Mutations in an antibody Fv against a dinitrogenase cofactor biosynthesis protein

The target was a bacterial dinitrogenase iron-molybdenum cofactor biosynthesis domain-containing protein.

Target sequence: MKIAVACEGKFVSGHFGHCEGFTVYDVDESKGLKKDFIQNPGHRPGFLPNFLKELGVNVVISGGMGETAQQLFAQNNIDVIVGAEGSCDDVVQQYLKGELKSTGSICREHQHEGHCHE

Starting Fv (chains prefixed H: and L:, each numbered sequentially): VH: EVQLVESGGGLVKPGGSLRLSCAASGFSLLLYDMHWVRQTPEKRLEWVATIEALFGNTYFPDSVKGRFTISRDNAKNSLYLQMNSLRAEDTAVYYCARGFGLPFLKEDERRYVWGQGTTVTVSS VL: DIVMTQTPLSLSVTPGQPASISCKSSQRLVKINGKTYLNWYLQKPGQSPQLLIYYASNRASGVPDRFSGSGSGTDFTLKISRVEAEDVGVYYCMQFAQNPYTFGGGTKVEIK

Here is the predicted structure of the unmutated complex.
């Protein structure tokens, strides 16, 4: 199982599209845990969801995510958690225990402060 | 076969230290929450330590916090309980216990398992 | 800490008759995933505890159908539909919804 978390350092980013990068947790029954940080390759419409799909990601966790990105992940059967906060390791632990649920964020491109970006 | 075998129990004086070991076989410690649970002479069960699967966060009740530590060695597939500043009320049978495993494991592989226990007596 | 109150302290049961054990928690044990974080254990004489019921109502592998668990929220029940000689021992409920995990005081089941 591969879980990608949109991160700023060790902490979950509020911005999926413009985060520093993605920490990918590969949890395998025989190999245990492999954790890799991947720098954000840059954002454009539809690019990041396909980028993570090609890495074999099954789950994406972020503080915020645009509606278009959520729909693209859903179309590819990739689970999405939004509204996550805190340490990336802790939210992955919560997810794996079934104790993390998406709260959903709706983002508008033209809202001031740029609170959410796709 | 899934097995947990505790060792390291014995007689120790108040204020002393003791290290318990739990050898696990038939499964990987990394994929399961692991616990130490003690049973007092009065047959009450008390949870005393947890180390979480994967990232190894640890938890303790106030009665032992600061005196007990839990650790694991994934290469040896072994769990440890270091007990310091022991008191008479720490006298118990100490069990190593496997909690539920990660959700991608098969249901029967996620089942709770207990060891046979090792006896700790804290007495003058 | 979540207090777990188990009743009765002991049961003396005629073979083949039902038994019922109550466990009450000081707080709700259901989490956002809909699961109830309560287990039941049996400790037979001279043995370590063994899991009977997990998540309040699921029988562990190898546990006979005569054992059933029920309840949600703060009130939980373990039922044995027909008590057999091999069912004697001490039964414990345990919550693992919140650290520190806590156990009920135990219920001793004996055959008359």
């Amino acid at each position: 199982m591969k879980i990608a978390v949109a991160c700023e350092g060790k902490f979950v980013s509020g911005h999926f599209g413009h985060c520093e990068g993605f920490t990918v947790y590969d949890v395998d029954e025989s190999k245990g845990l492999k954790k890799d940080f991947i720098q954000n390759p840059g954002h454009r419409p539809g690019f990041l969801p396909n980028f993570l799909k090609e890495l074999g990601v099954n789950v994406v966790i972020s503080g915020g995510m645009g509606e278009t990105a959520q729909q693209l992940f859903a179309q590819n059967n990739i689970d999405v958690i939004v509204g996550a906060e805190g340490s990336c390791d802790d939210v992955v632990q919560q997810y794996l225990k079934g104790e993390l649920k998406s709260t959903g964020s709706i983002c508008r491109e033209h809202q001031h402060e740029g609170h959410c970006h796709e | 076969e899934v097995q947990l075998v505790e060792s390291g129990g014995g007689l120790v004086k108040p204020g002393g230290s003791l290290r318990l070991s739990c050898a696990a076989s038939g499964f990987s410690l990394l994929l399961y929450d692991m616990h130490w649970v003690r049973q007092t002479p009065e047959k009450r069960l008390e949870w005393v330590a947890t180390i979480e699967a994967l990232f190894g966060n640890t938890y303790f009740p106030d009665s032992v916090k600061g005196r007990f530590t839990i650790s694991r060695d994934n290469a040896k597939n072994s769990l440890y309980l270091q007990m310091n500043s022991l008191r008479a009320e720490d006298t118990a049978v100490y069990y190593c216990a496997r909690g539920f495993g990660l959700p991608f494991l098969k249901e029967d592989e996620r089942r709770y398992v207990w060891g046979q226990g090792t006896t700790v007596t804290v007495s003058s | 800490d979540i207090v777990m109150t188990q009743t009765p302290l002991s049961l003396s049961v005629t073979p083949g008759q039902p038994a019922s054990i109550s466990c009450k928690s000081s707080q709700r044990l259901v989490k956002i995933n809909g699961k109830t974080y309560l287990n039941w254990y049996l400790q037979k004489p001279g043995q370590s505890p063994q899991l009977l019921i997990y998540y309040a109502s699921n029988r562990a592998s190898g546990v006979p159908d005569r054992f059933s668990g029920s309840g949600s929220g703060t009130d939980f029940t373990l039922k044995i539909s027909r008590v057999e000689a091999e069912d004697v021992g001490v039964y414990y409920c345990m919550q693992f919804a919140q650290n520190p995990y806590t156990f009920g005081g135990g219920t001793k089941v004996e055959i008359k």

All structures and outcomes here were predicted by computer, and none was tested experimentally.

Step 1. The mutations H:D33T + L:Y37W replaced an aspartate that formed a salt bridge with target K97 and a tyrosine that lay against target E99 and hydrogen-bonded to it. By the model, the variant was far less likely to bind, so the starting Fv remained the working design. No reliable placement on the target emerged. Threonine lacks the charge and tryptophan the hydroxyl, so either loss could have been responsible.

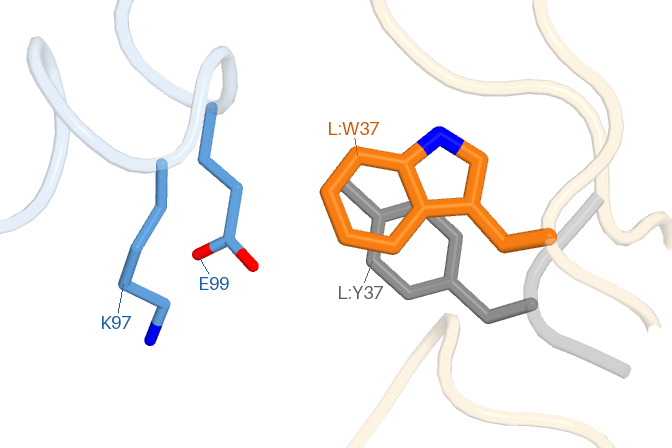
L:Y37W beside target K97 and E99, with the old side chain gray, the new one orange and target residues blue. Dashes in these pictures mark polar contacts in a single prediction; some don't hold up in repeat predictions, and the text doesn't count them.

Step 2. H:L105I changed a CDR-H3 leucine that rested against target E29. The predicted chance of binding hardly moved, and the leucine was kept. Isoleucine touched the same loop residue, suggesting that this contact was indifferent to where the side chain branched.

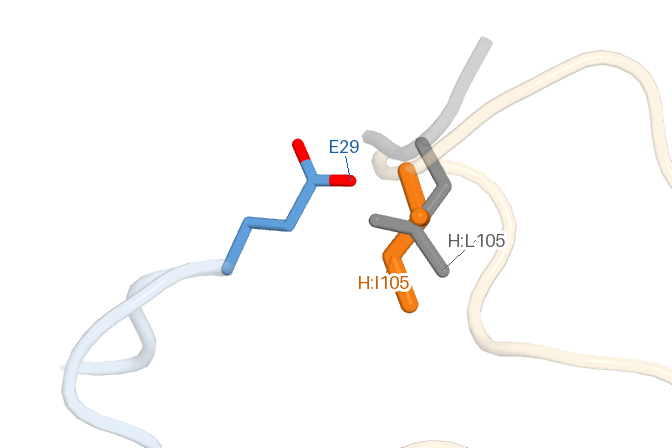
H:L105I with target E29.

Step 3. In CDR-H1, H:L30M replaced a leucine that touched target G32. The model found the variant about as likely to bind as the working design, which stayed unchanged. Methionine lay against target L33 instead, apparently trading one small contact for another of similar value.

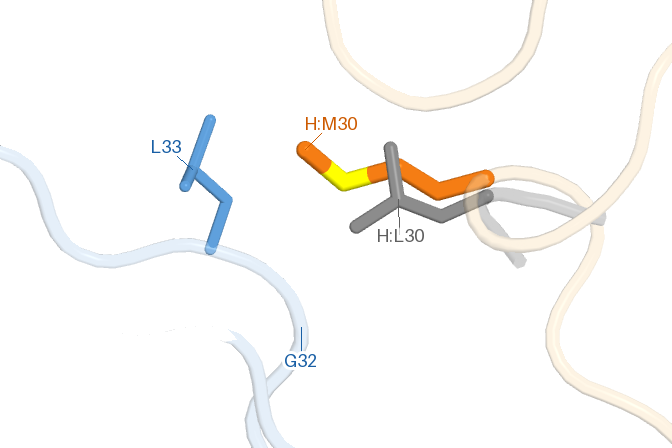
H:L30M with target G32 and L33.

Step 4. L:N33I altered a CDR-L1 asparagine that sat against target G98 and hydrogen-bonded to its backbone. Binding became less likely in the model, and the mutation was dropped. The complex was too uncertain for new contacts to be read. An isoleucine side chain cannot form hydrogen bonds, so it may have left the backbone of the target loop without a polar partner.

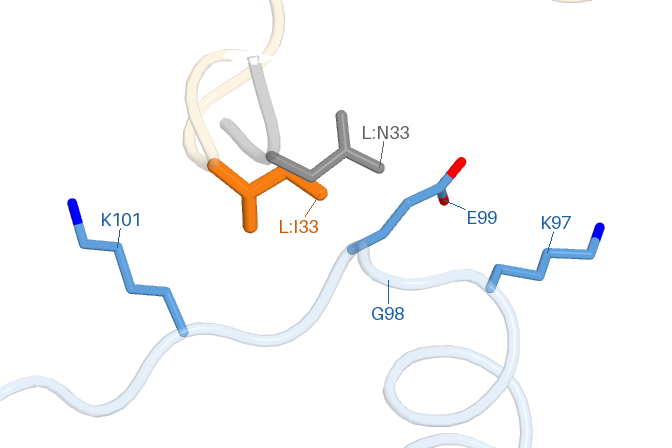
L:N33I with target K97, G98, E99 and K101.

Step 5. H:F55L + L:N33D changed the same asparagine together with a CDR-H2 phenylalanine nestled among target Y25, L33, D89, V92 and Q93. The model rated the pair far less likely to bind, and neither was kept. It offered no dependable arrangement of the complex. Leucine may have underfilled the space between the target's strands and helix, while aspartate lacks the amide that can donate a hydrogen bond to a backbone carbonyl. This step could not separate the two effects.

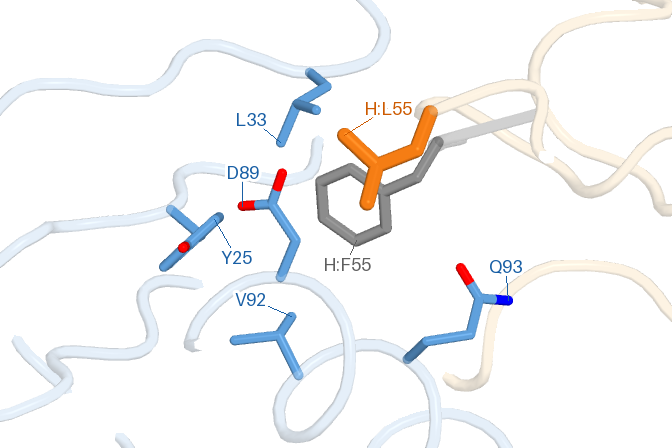
H:F55L, with the variant laid onto the earlier design's pose, among target Y25, L33, D89, V92 and Q93.

Step 6. L:N33E put glutamate in place of the asparagine that bonded to the backbone of target G98. This single mutation left the Fv far less likely to bind, by the model, and was discarded. Its position on the target was unresolved. Glutamate is longer than asparagine and normally cannot donate a hydrogen bond, and its negative charge may also have been repelled by nearby target E99.

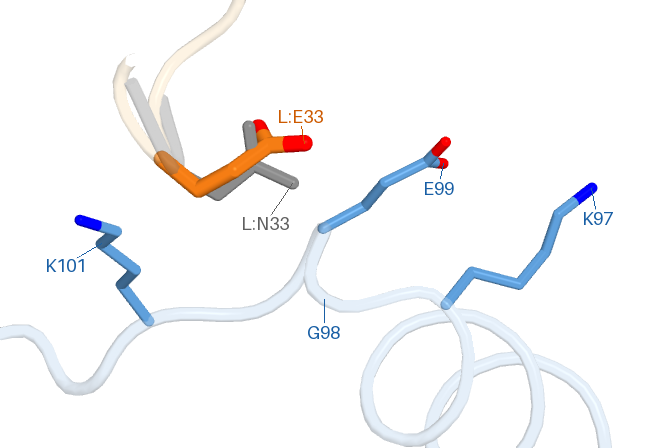
L:N33E with target K97, G98, E99 and K101.

Step 7. H:F55Q exchanged the ring that contacted target Y25, L33, D89, V92 and Q93 for a flexible amide. The predicted likelihood of binding fell sharply, so phenylalanine stayed. No trustworthy contacts could be assigned. A polar side chain probably suited this partly hydrophobic patch poorly, and a need for a broad, flat ring would also fit the result with leucine in step 5.

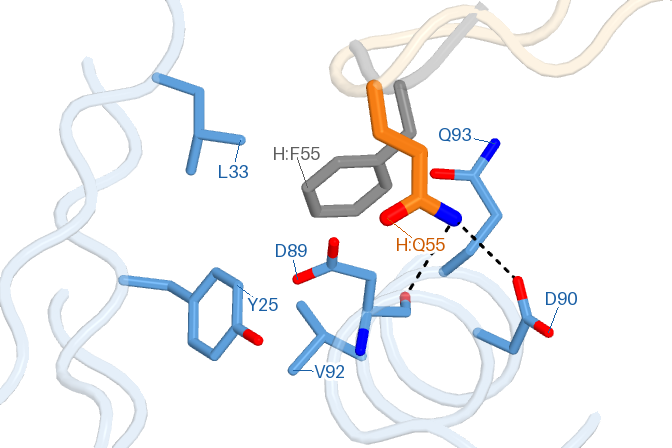
H:F55Q among target Y25, L33, D89, D90, V92 and Q93.

Step 8. L:Y37F removed only the hydroxyl from the CDR-L1 tyrosine that touched and hydrogen-bonded to target E99. According to the model, the variant was far less likely to bind, and it was set aside. The Fv could not be placed with confidence. Since the ring was preserved, the hydrogen bond was probably what mattered, and its loss could also account for step 1 without any contribution from H:D33T.

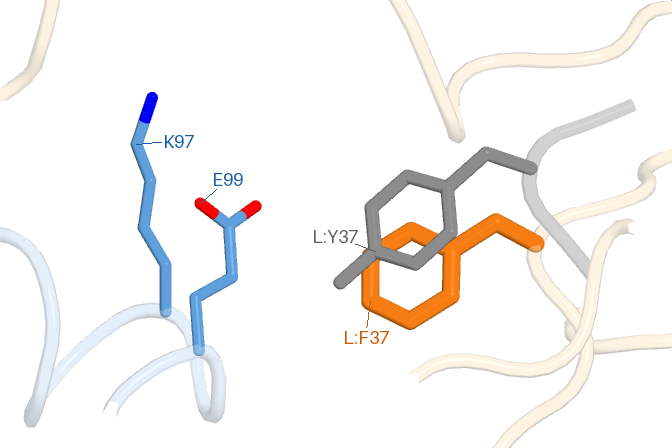
L:Y37F with target K97 and E99.

Step 9. H:L105F + L:N33D enlarged the leucine next to target E29 and put an acid in place of the asparagine at target G98. The pair came out less likely to bind in the model and was not adopted. The predicted geometry was again unreliable. Losing the backbone hydrogen bond would fit every replacement tried at L:N33, although aspartate was never tested alone and the phenylalanine's share remained unknown.

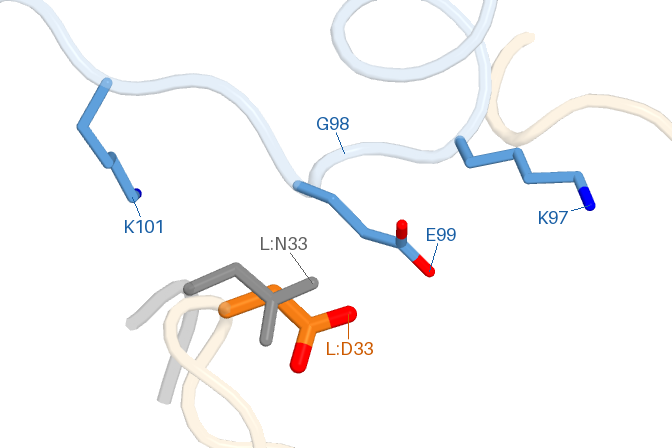
L:N33D with target K97, G98, E99 and K101.

Step 10. H:A53M lengthened a CDR-H2 alanine whose contact was a backbone hydrogen bond with target Q93. The model judged this variant more likely to bind, and it became the working design. Methionine lay against target K97, while the earlier hydrogen bond was no longer seen and H:F104 lost touch with target E29. Lysine has a long hydrocarbon stem beneath its charge, and covering that stem with a flexible nonpolar side chain plausibly provided the gain.

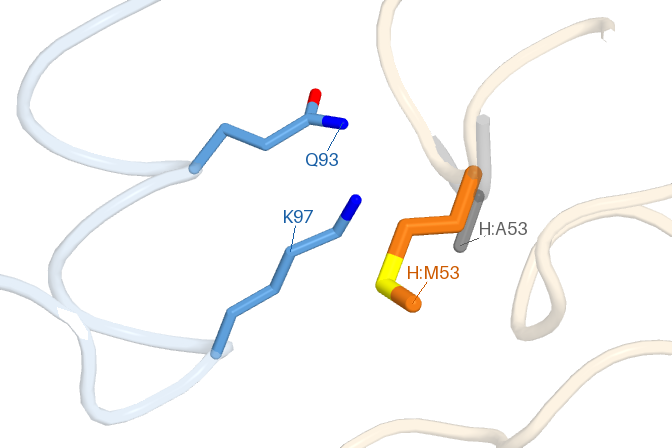
H:A53M with target Q93 and K97.

Step 11. H:L54W + L:Y37R replaced a CDR-H2 leucine, which touched target L33 in the new working design, and the tyrosine bonded to target E99. Predicted binding became less likely, and both mutations were dropped. Tryptophan spread across target V27, D28, G32, L33 and L96, and arginine formed a salt bridge with target E99. However, L:K31 lost its own salt bridge to that glutamate, H:F104 left target V27, and H:L105 left target E29. The new side chains seemed to gain contacts at the expense of existing ones, though neither could be blamed individually.

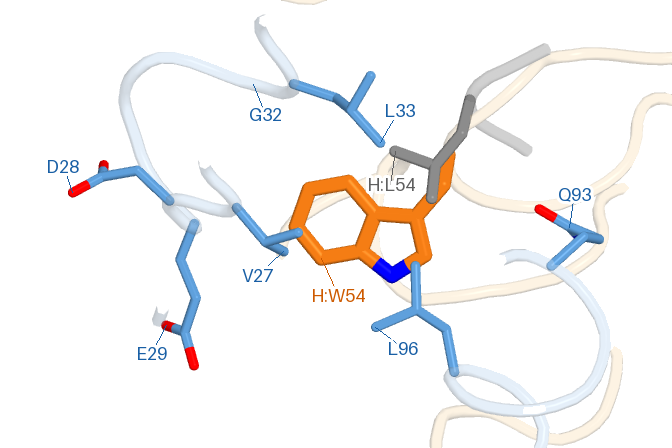
H:L54W with target residues including V27, D28, G32, L33 and L96.

Step 12. In CDR-H3, H:F100A + H:P103I changed a phenylalanine with no consistent target contact and a proline resting on target L96 and K97. The variant was about as likely to bind as before, by the model, and was not carried forward. Isoleucine touched target L96 and G98, and its backbone hydrogen-bonded to that of L96. The alanine made no lasting contact, and H:L30 lost target G32. The gains and losses may have been small or may have cancelled.

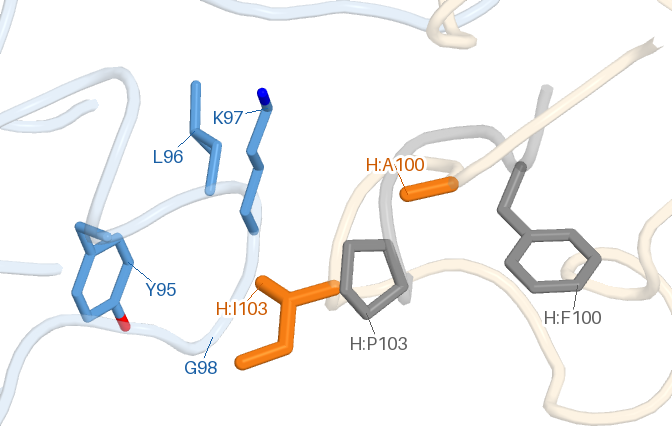
H:F100A + H:P103I with target Y95, L96, K97 and G98.

Step 13. H:P103I alone replaced the proline that lay on target L96 and K97. The modelled likelihood of binding was essentially unchanged, as was the working design. Isoleucine again contacted target L96 and G98 and made the backbone hydrogen bond, probably using the NH group that proline lacks. That bond brought no clear benefit here, perhaps because the loop also gave up proline's rigidity. The resemblance to step 12 suggested that H:F100A had mattered little.

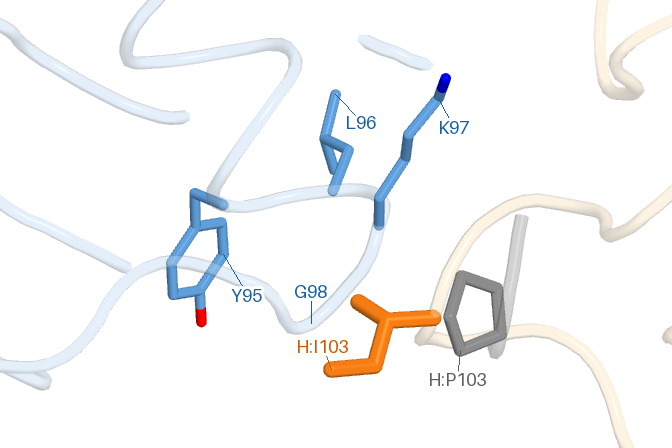
H:P103I with target Y95, L96, K97 and G98.

Step 14. H:E52G removed a CDR-H2 side chain that touched and hydrogen-bonded to target Q93 and formed a salt bridge with target K97. The model made this variant less likely to bind, so the glutamate was retained. Glycine only grazed target Q93, which picked up a hydrogen bond from H:N57. That substitute apparently could not make up for the lost charge pairing on the target helix, and glycine may also have loosened the loop.

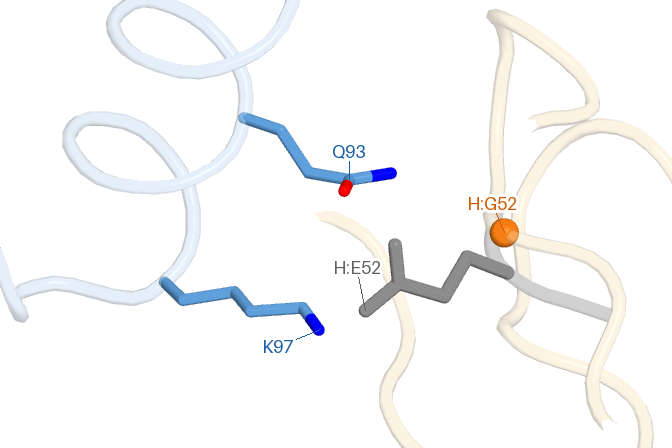
H:E52G with target Q93 and K97.

Step 15. H:E109S changed a CDR-H3 glutamate that had been near the similarly charged target E29 in the starting Fv but had no persistent contact in the working design. Binding was neither more nor less likely to any clear degree in the model, and the mutation was not kept. Serine also stayed clear of the target, so there was probably little repulsion to relieve.

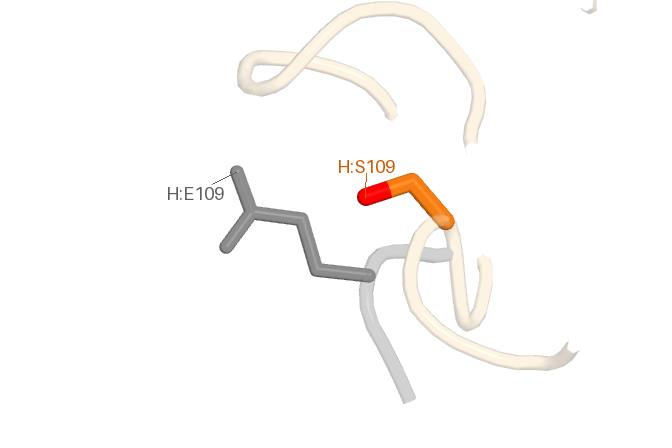
H:E109S, with the old binder laid onto the new pose and no target residue close enough to draw.

Step 16. H:L102A + H:P103I changed adjacent CDR-H3 residues, the leucine touching target L96 and the proline touching target L96 and K97. Together they made the Fv more likely to bind, by the model, and both joined H:A53M in the working design. Alanine still reached target L96, while isoleucine lay against target Y95, L96 and K97 and made the backbone hydrogen bond with L96. H:L54 shifted from target L33 to L96, and H:F55 lost target V92. Because H:P103I alone had been neutral, the smaller neighbor may have let the loop settle around the end of the helix. H:L102A was never tried alone, so whether it needed the isoleucine remained open.

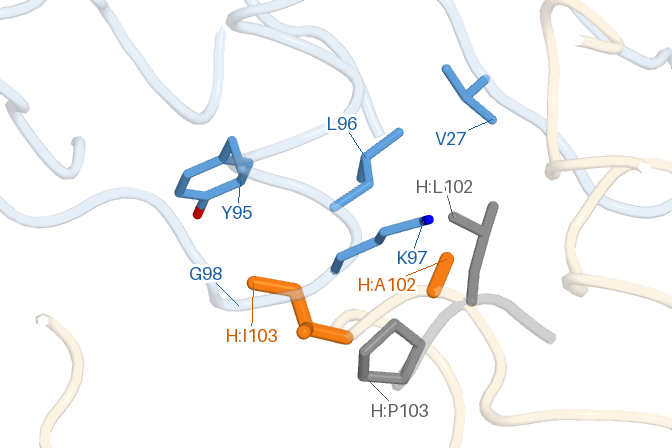
H:L102A + H:P103I with target V27, Y95, L96, K97 and G98.

Step 17. H:K106P replaced a CDR-H3 lysine that had no regular partner on the target. The model put the chance of binding at about the same level, and the lysine stayed. Proline did not engage the target either, and any stiffening of the loop seemed to make little difference.

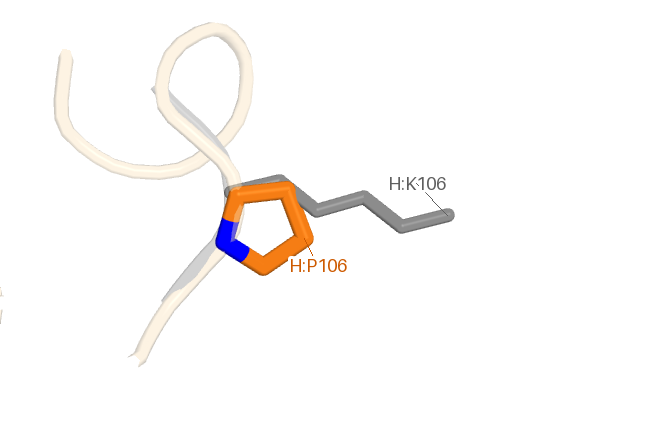
H:K106P, with no target residue close enough to draw.

The best design overall was the working design from step 16, carrying H:A53M + H:L102A + H:P103I with an unchanged light chain. By the model it was far more likely to bind than the starting Fv, although its interface was predicted with only moderate confidence.

Final sequence: VH: EVQLVESGGGLVKPGGSLRLSCAASGFSLLLYDMHWVRQTPEKRLEWVATIEMLFGNTYFPDSVKGRFTISRDNAKNSLYLQMNSLRAEDTAVYYCARGFGAIFLKEDERRYVWGQGTTVTVSS VL: DIVMTQTPLSLSVTPGQPASISCKSSQRLVKINGKTYLNWYLQKPGQSPQLLIYYASNRASGVPDRFSGSGSGTDFTLKISRVEAEDVGVYYCMQFAQNPYTFGGGTKVEIK

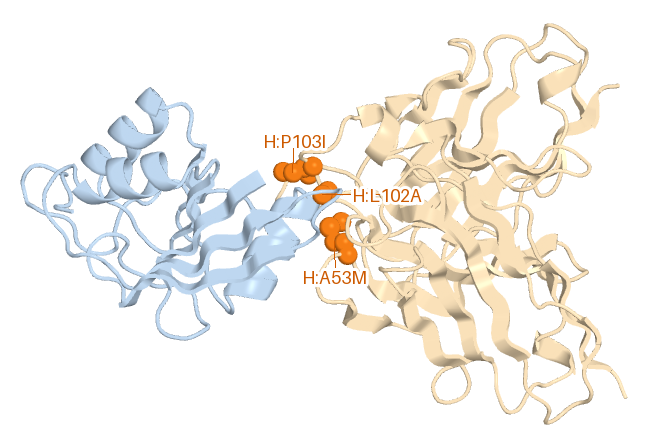
The whole final complex, with the target pale blue, the binder pale orange and the side chains that differ from the start as orange spheres.

Against this target, the predictions favored a binder that gripped the helix carrying Q93, L96 and K97 along with the loop after it. Target K97 was met by acids at H:D33 and H:E52 and by a long nonpolar side chain at H:M53. Target L96 was surrounded by H:L54, H:A102, H:I103 and H:F104, where the preferred CDR-H3 combination was a small residue followed by a hydrophobic one able to make a backbone hydrogen bond. The patch around target Y25 and L33 was best served by the aromatic ring of H:F55. Along the target loop, the predictions favored the neutral amide of L:N33 at G98 and the hydroxyl of L:Y37 at E99, with L:K31 supplying a positive charge.

The changes to avoid, on these predictions, were removing that hydroxyl, making L:N33 acidic or hydrophobic, replacing the ring of H:F55 with a smaller or polar group, and stripping the side chain from H:E52. A pair of bulky replacements that displaced existing contacts was also disfavored. Conservative swaps at H:L30 and H:L105, like mutations at CDR-H3 positions out of contact with the target, left predicted binding about where it was.